# Designing a Nanobody Against a Nif11 Domain-Containing Protein

The target is a Nif11 domain-containing protein from Synechococcales.

Target sequence: MDNHSQGNEDNLLIDRIHALSMALRSSPNLASMVRSSTNPQQIVDIAQSLNIEISIQLLRKFSSQLSAPYWPWENQNSEMRRKFFED

Starting nanobody, numbered sequentially along the chain: QVQLQESGGGLVQPGGSLRLSCIASGRTFSIKVMGWFRQVPGKERTFVSGISWSRGSTYYVNSVKGRFTISRDRAKNTVYLQMNSLKPEDTAVYYCAAILGPNEPDYWGQGTQVTVSS

Computed backbone of the complex, before any changes:
Amino acid sequence: MDNHSQGNEDNLLIDRIHALSMALRSSPNLASMVRSSTNPQQIVDIAQSLNIEISIQLLRKFSSQLSAPYWPWENQNSEMRRKFFED
Amino acid sequence: QVQLQESGGGLVQPGGSLRLSCIASGRTFSIKVMGWFRQVPGKERTFVSGISWSRGSTYYVNSVKGRFTISRDRAKNTVYLQMNSLKPEDTAVYYCAAILGPNEPDYWGQGTQVTVSS
């Protein structure tokens, strides 16, 4: 059927990012934790606490679409976003 | 551009069950995730459960996992929250929410009261 499609697998996984965004929009405490994060693993850990399993790679891939005030790179140029994900 | 209408709240005894429903109308084609939040007066609104609209993947806060079940019926544009083994700490106003994407506004229902009292 669809033994491979990076696009299809990413579409499956984007729903996890949407679920995390849903929780953050309504929880000032979680949003503050995300906003004060200094590396992507901290955000992955917050998602895990909600039983939302995401990876750093997934988060990085969709980060340019994540523009709400609580993302650490919000209102930053692409340099700051790249720097956040720098290993 | 999405309207949400909750129903199914009420008063129950501890250990009881309730089923909440939320009907979506408007730009329902664009919905990515629907979910339930709850709020106790004087406290922040907190996430309870969510469901991906197209895939049906479910998400729960740990305190309700195993007791609450979220489901959806895409033909009716409806999400349900089956709440079993209710506890007094589940007492709250429950809000239905819809997410259309990261650059879209949140859409919320008006809320339905759930009261669990001994």

No binding was measured for anything described here; the structures and the effects of all mutations are computed predictions.

## Tyr59 to Lys

The starting nanobody served as the first working design, meaning the best so far. Changing Tyr59 to Lys in CDR2 gave a design that was inferior by the score, so Tyr59 stayed. In the working design, this tyrosine packed against the target's Arg16, Ala19 and Ile52. The model gave no reliable placement for the lysine. A likely reason for the drop is charge: lysine brings a positive group towards Arg16, which is also positive, and gives up an aromatic ring.

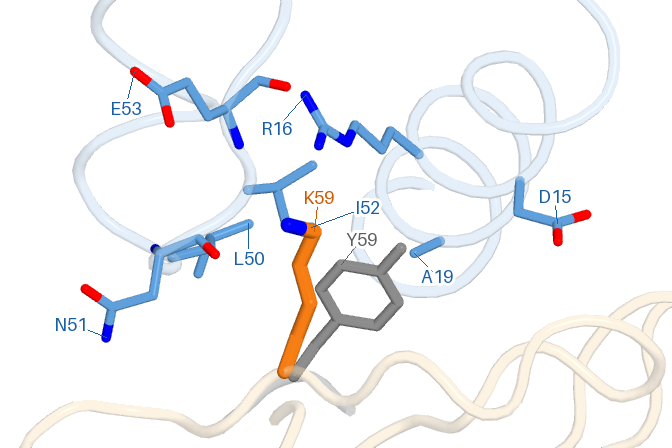
Tyr59 to Lys, laid onto the earlier design's pose, with the old side chain in gray, the new one in orange and target residues including Arg16, Ala19 and Ile52 in blue. Dashes in these pictures mark polar contacts in a single prediction; the text counts only contacts that most of the models share.

## Met34 to Tyr

The next design replaced Met34, in CDR1, with Tyr. Its predicted affinity was about level with that of the working design, which was kept. Met34 had only grazed the target's Met22, and the tyrosine's own position was not modelled with confidence. With so little contact at stake beforehand, a small effect is perhaps unsurprising.

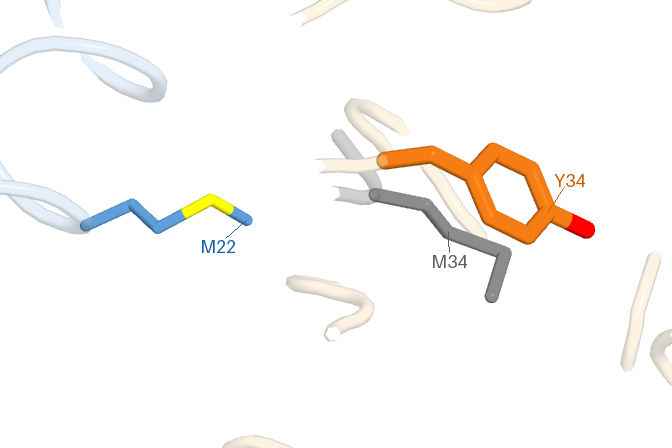
Met34 to Tyr, beside the target's Met22.

## Ala98 to Trp and Pro102 to Ser

Two CDR3 mutations came together here, Ala98 to Trp and Pro102 to Ser. The pair was predicted to destabilize the complex, and neither was carried forward. Ala98 had sat at the edge of contact with the target's Met22. Pro102 did more, packing on Gln65 while its backbone hydrogen-bonded to Arg25. Neither new residue had a trustworthy modelled position. The large tryptophan may have been hard to fit where alanine had been, but the two effects cannot be separated.

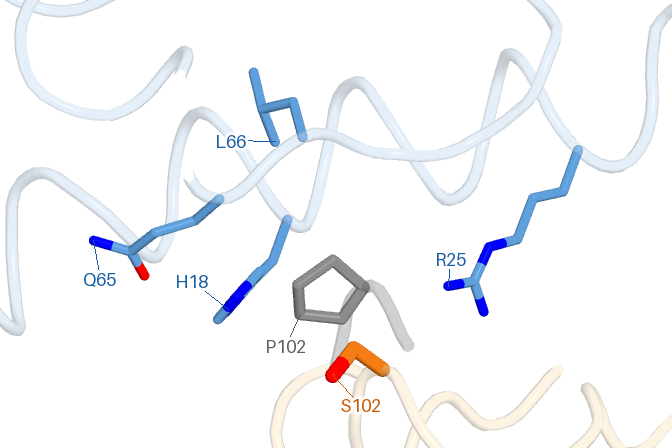
Pro102 to Ser, near the target's His18, Arg25, Gln65 and Leu66.

## Ser52 to Pro and Arg55 to Thr

In CDR2, Ser52 became Pro and Arg55 became Thr. By the score this design was inferior, and the working design remained unchanged. Ser52 had hydrogen-bonded to the target's Asp15 and packed on it, while Arg55 had packed on Leu12. No dependable contacts were modelled for the replacements. Proline's side chain cannot hydrogen-bond to Asp15 as serine's can, which may have contributed to the loss.

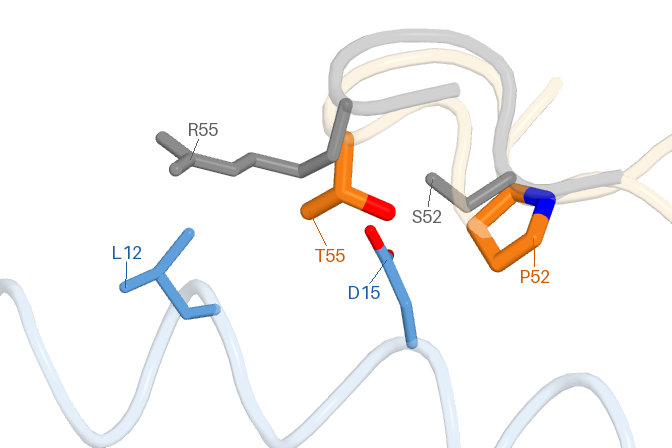
Ser52 to Pro and Arg55 to Thr, laid onto the earlier design's pose, near the target's Leu12 and Asp15.

## Ser52 to Val and Asp106 to Tyr

This design paired Ser52 to Val in CDR2 with Asp106 to Tyr in CDR3. Predicted affinity fell, and both original residues were retained. Ser52 was again the partner of the target's Asp15, and Asp106 formed a salt bridge with Arg25. The new side chains could not be placed confidently. Both swaps removed polar or charged groups that had faced charged target residues, a plausible cause of the fall, though the shares of the two are unknown.

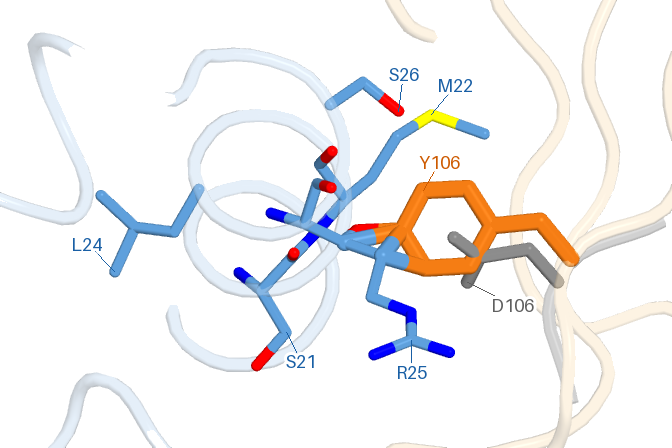
Asp106 to Tyr, near the target's Met22, Arg25 and Ser26.

## Ile99 to Ser and Pro102 to Ile

Two CDR3 residues changed: Ile99 to Ser and Pro102 to Ile. The design was superior by the score, and both mutations entered the working design. Ile99 had packed on the target's Met22 and Arg25; Ser99 kept the contact with Met22 and hydrogen-bonded to Arg25. Ile102 preserved the backbone hydrogen bond to Arg25 and exchanged proline's contact with Gln65 for packing on Ile14, Ile17, His18 and Leu66. Elsewhere, framework Glu44 lost its contacts with Asn29. The new nonpolar packing probably helped, but the pair was never split.

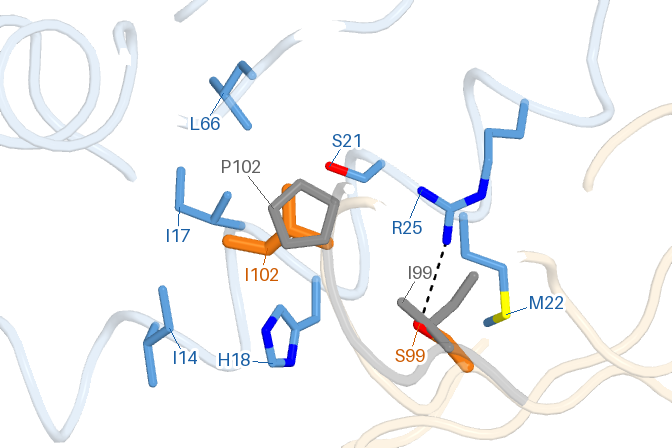
Ile99 to Ser and Pro102 to Ile, near the target's Ile14, Ile17, Met22, Arg25 and Leu66.

## Arg55 to Lys and Asp106 to Trp

Arg55 to Lys in CDR2 was joined by Asp106 to Trp in CDR3. Together they were predicted to destabilize the complex, so neither was kept. In the updated working design, Arg55 formed a salt bridge with the target's Asp15, packed on Leu12 and hydrogen-bonded to that residue's backbone. Asp106 still paired with Arg25. The variant's contacts were not modelled reliably. Lysine keeps the positive charge at 55, whereas tryptophan removes the negative one at 106, so the lost pairing with Arg25 is one possible explanation.

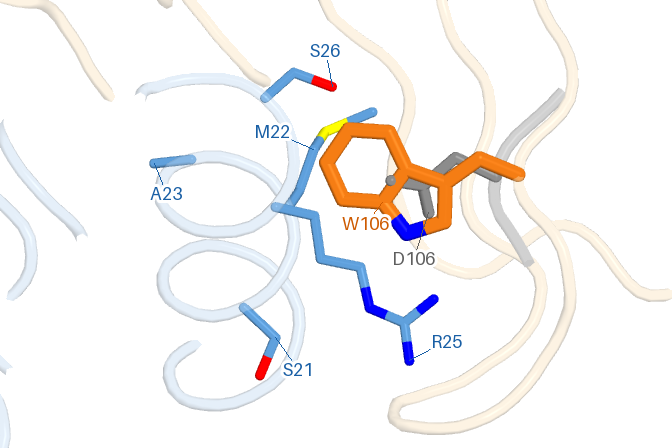
Asp106 to Trp, near the target's Met22, Ala23 and Arg25.

## Tyr59 to His and Asn103 to Asp

Here Tyr59 in CDR2 became His, and Asn103 in CDR3 became Asp. The score barely moved, and the working design stood. Tyr59 had packed on the target's Ala19 and Ile52; His59 packed on Arg16 instead. Asn103 had hydrogen-bonded to Ser67 and to the backbone of Gln65. Asp103 kept the bond to Ser67, added bonds to the backbones of Ser67 and Ala68, and packed on Leu66 and Ser67. Meanwhile, Arg55 lost its salt bridge with Asp15. These gains and losses may have offset each other.

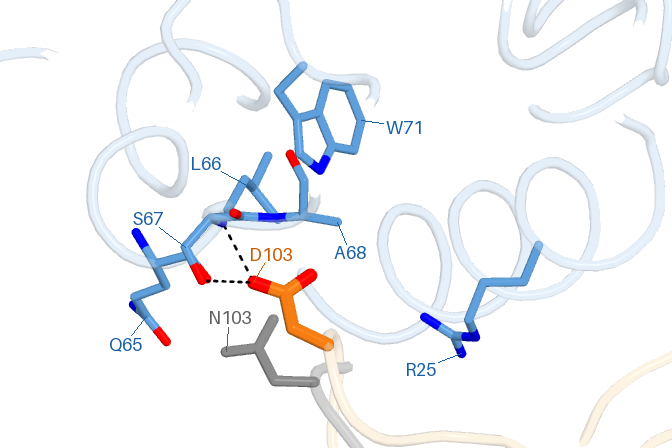
Asn103 to Asp, near the target's Gln65, Leu66, Ser67 and Ala68.

## Arg55 to Lys and Ala98 to Leu

Arg55 to Lys was modelled again, this time with Ala98 to Leu in CDR3. Predicted affinity was roughly unchanged, and neither mutation was adopted. Lys55 still packed on the target's Leu12 but lacked arginine's salt bridge with Asp15 and its hydrogen bond to the backbone of Leu12. Leu98, like Ala98, only brushed Met22. Glu44 regained its contacts with Asn29, which might have compensated for what was lost at 55.

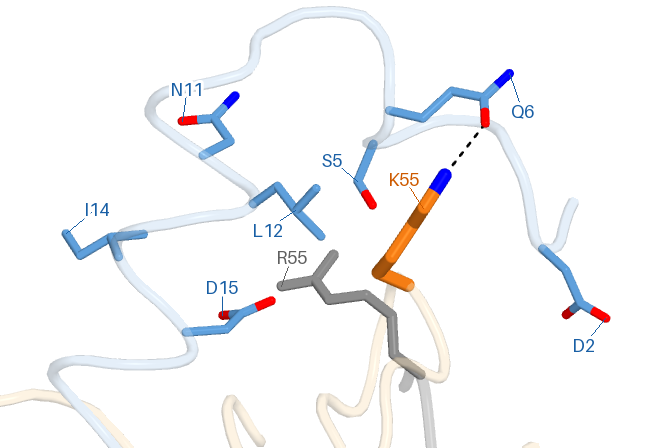
Arg55 to Lys, near the target's Asn11, Leu12 and Asp15.

## Gly35 to Ile and Ile102 to Leu

Gly35, in CDR1, became Ile while Ile102, in CDR3, became Leu. This design was far inferior by the score, and the working design was left alone. Gly35 had made only marginal contact with the target's Met22. Ile102 was the residue packed among Ile14, Ile17, His18 and Leu66. Neither replacement was confidently placed. Leucine is as nonpolar as isoleucine, so loss of greasy character cannot explain the result; the bulk added at 35 might.

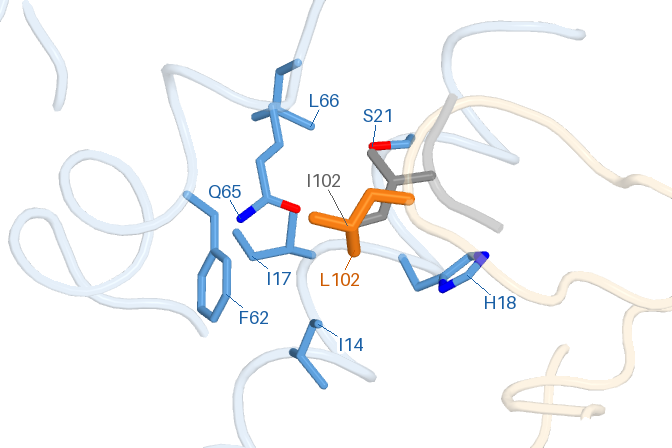
Ile102 to Leu, near the target's Ile14, Ile17, His18 and Leu66.

## Ser52 to Arg and Asn103 to Phe

The mutations were Ser52 to Arg in CDR2 and Asn103 to Phe in CDR3. Predicted affinity fell by a large margin, and both were dropped. Ser52 had packed on the target's Asp15, and Asn103 had hydrogen-bonded to Ser67 and to the backbone of Gln65. The model did not settle on a position for either newcomer. Arginine's charge should suit Asp15, so charge alone does not account for the outcome; the size of both new side chains may have been a problem.

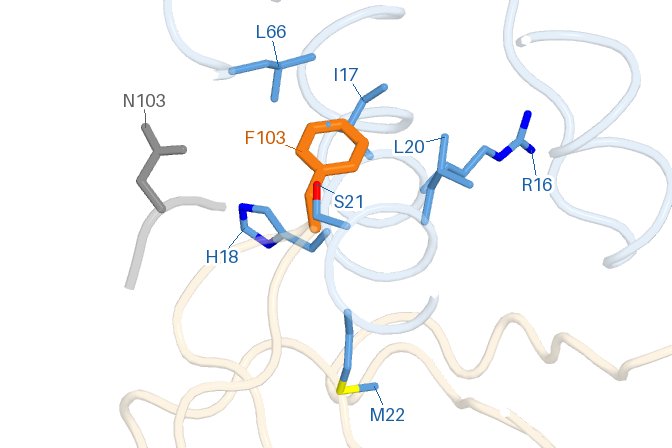
Asn103 to Phe, laid onto the earlier design's pose, near the target's Ile17, His18, Met22 and Leu66.

## Ser52 to Arg and Ile102 to Leu

Two mutations already seen with other partners, Ser52 to Arg and Ile102 to Leu, were now combined. The complex was predicted to be strongly destabilized, and the working design did not change. At stake were Ser52's packing on the target's Asp15 and Ile102's nonpolar contacts, along with its backbone hydrogen bond to Arg25. Without a reliable modelled pose, the contacts offer no explanation, and the blame cannot be divided.

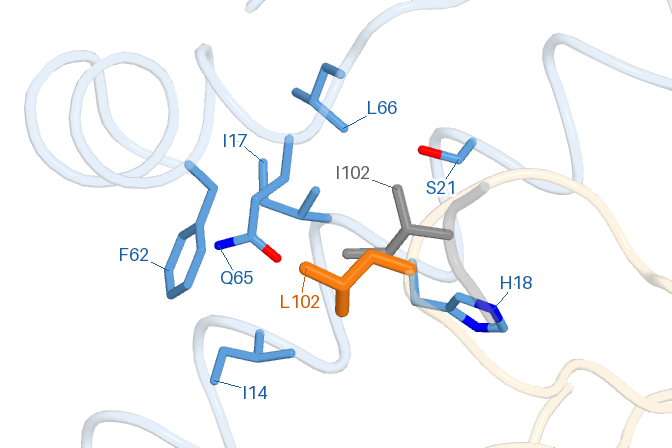
Ile102 to Leu, in the design that also carried Ser52 to Arg, near the target's Ile14, Ile17, His18 and Leu66.

## Asn103 to Leu

Asn103 to Leu was made alone. It scored about the same as the working design, which kept its asparagine. Leu103 merely skimmed the target's Gln65 and Ser67, since its nonpolar side chain could not replace asparagine's hydrogen bonds. Arg55 also lost its salt bridge with Asp15, while Glu44 recovered its contacts with Asn29. Those Glu44 contacts may have covered part of the cost.

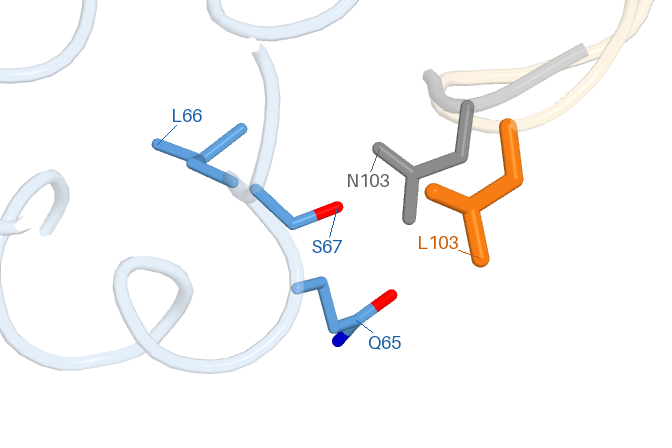
Asn103 to Leu, near the target's Gln65, Leu66 and Ser67.

## Gly101 to Ser

Gly101, in CDR3, became Ser. The design was far superior by the score, and Ser101 joined the working design. Its direct contacts do not explain why: serine, like glycine, lightly touched the target's His18 and Arg25. Elsewhere, Glu44 packed on Ser27 and Asn29 and hydrogen-bonded to the backbone of Asn29, while Arg55 lost its salt bridge with Asp15. As a single mutation, the predicted gain does belong to this change, even though its cause is unclear.

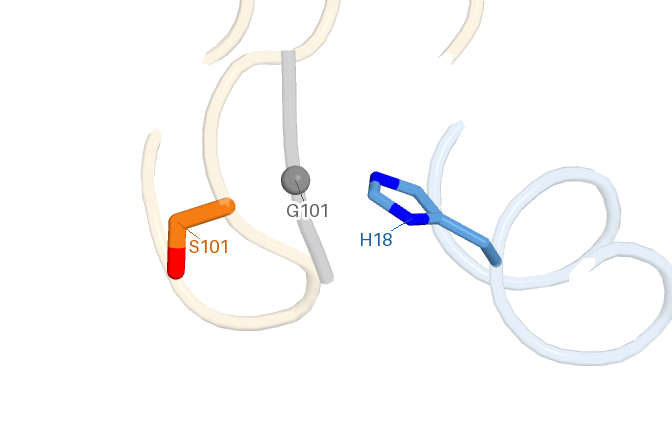
Gly101 to Ser, beside the target's His18.

## Val33 to Ala and Ile102 to Met

Val33 to Ala in CDR1 accompanied Ile102 to Met in CDR3. Predicted affinity hardly shifted, and neither was taken up. Ala33 held on to the target's His18 but lost Val33's packing on Met22, as expected of a smaller side chain. Met102 kept Ile102's contacts with Ile17, His18 and Leu66, added Ile14, and retained the backbone hydrogen bond to Arg25. Arg55 also regained its salt bridge with Asp15.

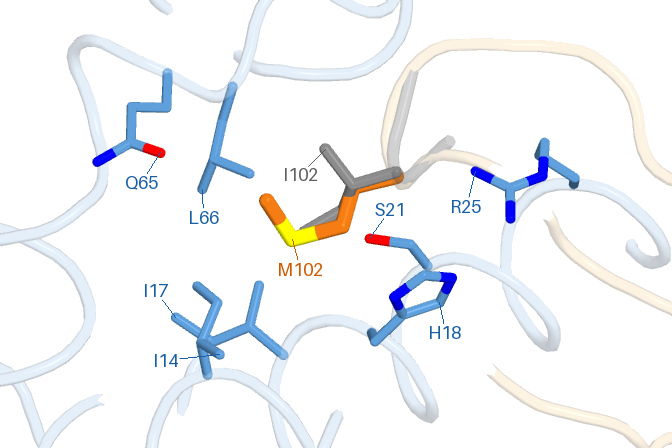
Ile102 to Met, near the target's Ile14, Ile17, His18 and Leu66.

## Ser57 to Arg

In CDR2, Ser57 was changed to Arg. The score was about equal to that of the working design, and Ser57 remained. The serine had made no lasting contact with the target. Arg57 packed on the target's Arg16, placing two positive charges close together, and Ser52 lost its hydrogen bond to Asp15. The added packing may have been cancelled by that repulsion.

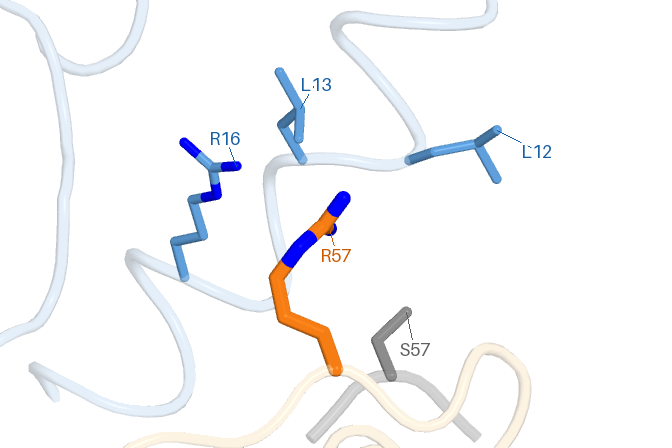
Ser57 to Arg, near the target's Leu12, Leu13 and Arg16.

## Val33 to His and Tyr59 to Phe

This design combined Val33 to His in CDR1 with Tyr59 to Phe in CDR2. It was far superior by the score, and both mutations were carried forward. His33 retained valine's packing on the target's His18 and Met22 and added Asp15. Phe59 kept tyrosine's contacts with Arg16 and Ala19 and also reached Asp15. Arg55 regained its salt bridge with Asp15. This broader contact around Asp15 probably contributed, but the two mutations were not tried apart.

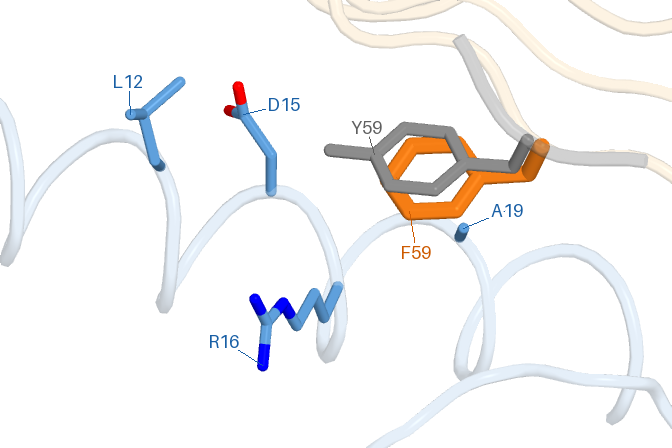
Tyr59 to Phe, near the target's Leu12, Asp15, Arg16 and Ala19.

## Ser101 to Arg and Glu104 to Asp

Ser101 to Arg and Glu104 to Asp, both in CDR3, were introduced together. They left predicted affinity about where it was, and the working design was retained. Arg101 touched the target's His18 and Arg25 as lightly as Ser101 had. Asp104 kept Glu104's backbone hydrogen bond to Arg25, and Asn103 gained packing on Leu66. With the contacts so similar, the similar score is reasonable.

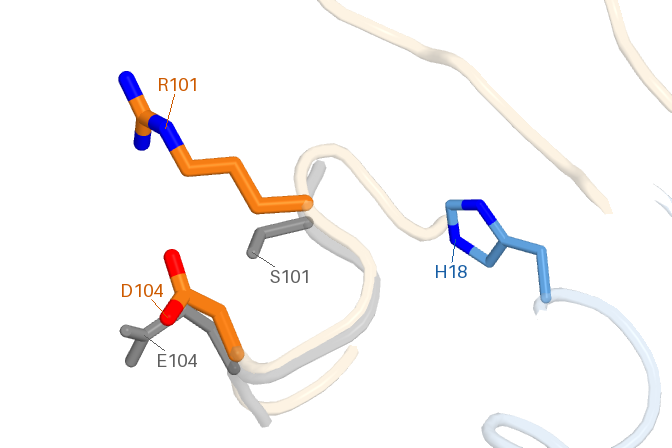
Ser101 to Arg and Glu104 to Asp, near the target's His18.

## The final design

The best design overall carried Val33 to His, Tyr59 to Phe, Ile99 to Ser, Gly101 to Ser and Pro102 to Ile. It was far superior to the starting nanobody by the score.

Final sequence: QVQLQESGGGLVQPGGSLRLSCIASGRTFSIKHMGWFRQVPGKERTFVSGISWSRGSTFYVNSVKGRFTISRDRAKNTVYLQMNSLKPEDTAVYYCAASLSINEPDYWGQGTQVTVSS

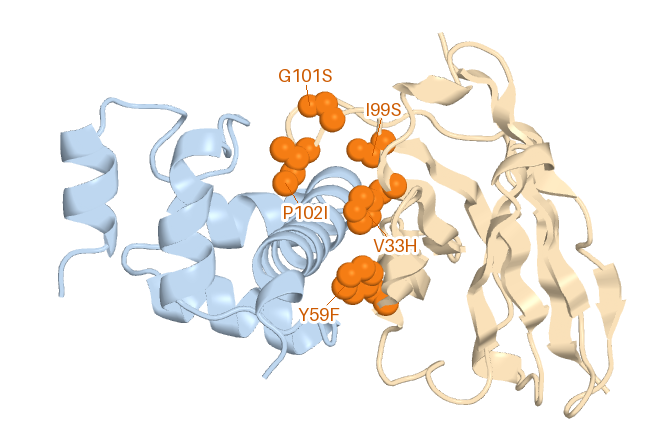
The whole final complex, with the target in pale blue, the binder in pale orange and the side chains that differ from the start as orange spheres.

## What this target wants from a binder

The predictions favor a nonpolar side chain at binder position 102, facing the target's Ile14, Ile17 and Leu66. Shape seems to matter too: Ile served well and Met held level, while Leu appeared in two far inferior designs, each with a second mutation.

Around the target's Asp15, they favor small, polar Ser52 and positive Arg55. Pro, Val and Arg at 52 all belonged to inferior pairs, though none was tried alone. Lys55 held level in one pair and was inferior in another. Position 59 suits an aromatic ring, with Phe in the final design; Lys, tried alone, was inferior beside Arg16. His33 looks promising, but its gain was shared with Phe59.

Near the target's Arg25, the predictions favor keeping negative Asp106, since Tyr and Trp there both came in inferior pairs. Ser99 can hydrogen-bond to Arg25, although its benefit was never separated from that of Ile102. Ser101 has the clearest support as a single mutation, and the least obvious reason.

Position 103 is more tolerant: Leu and Asp held level, though Phe appeared in a far inferior pair. What to avoid, then, is positive charge at 59, loss of the negative charge at 106 and, more tentatively, added bulk at 35, 52 or 98.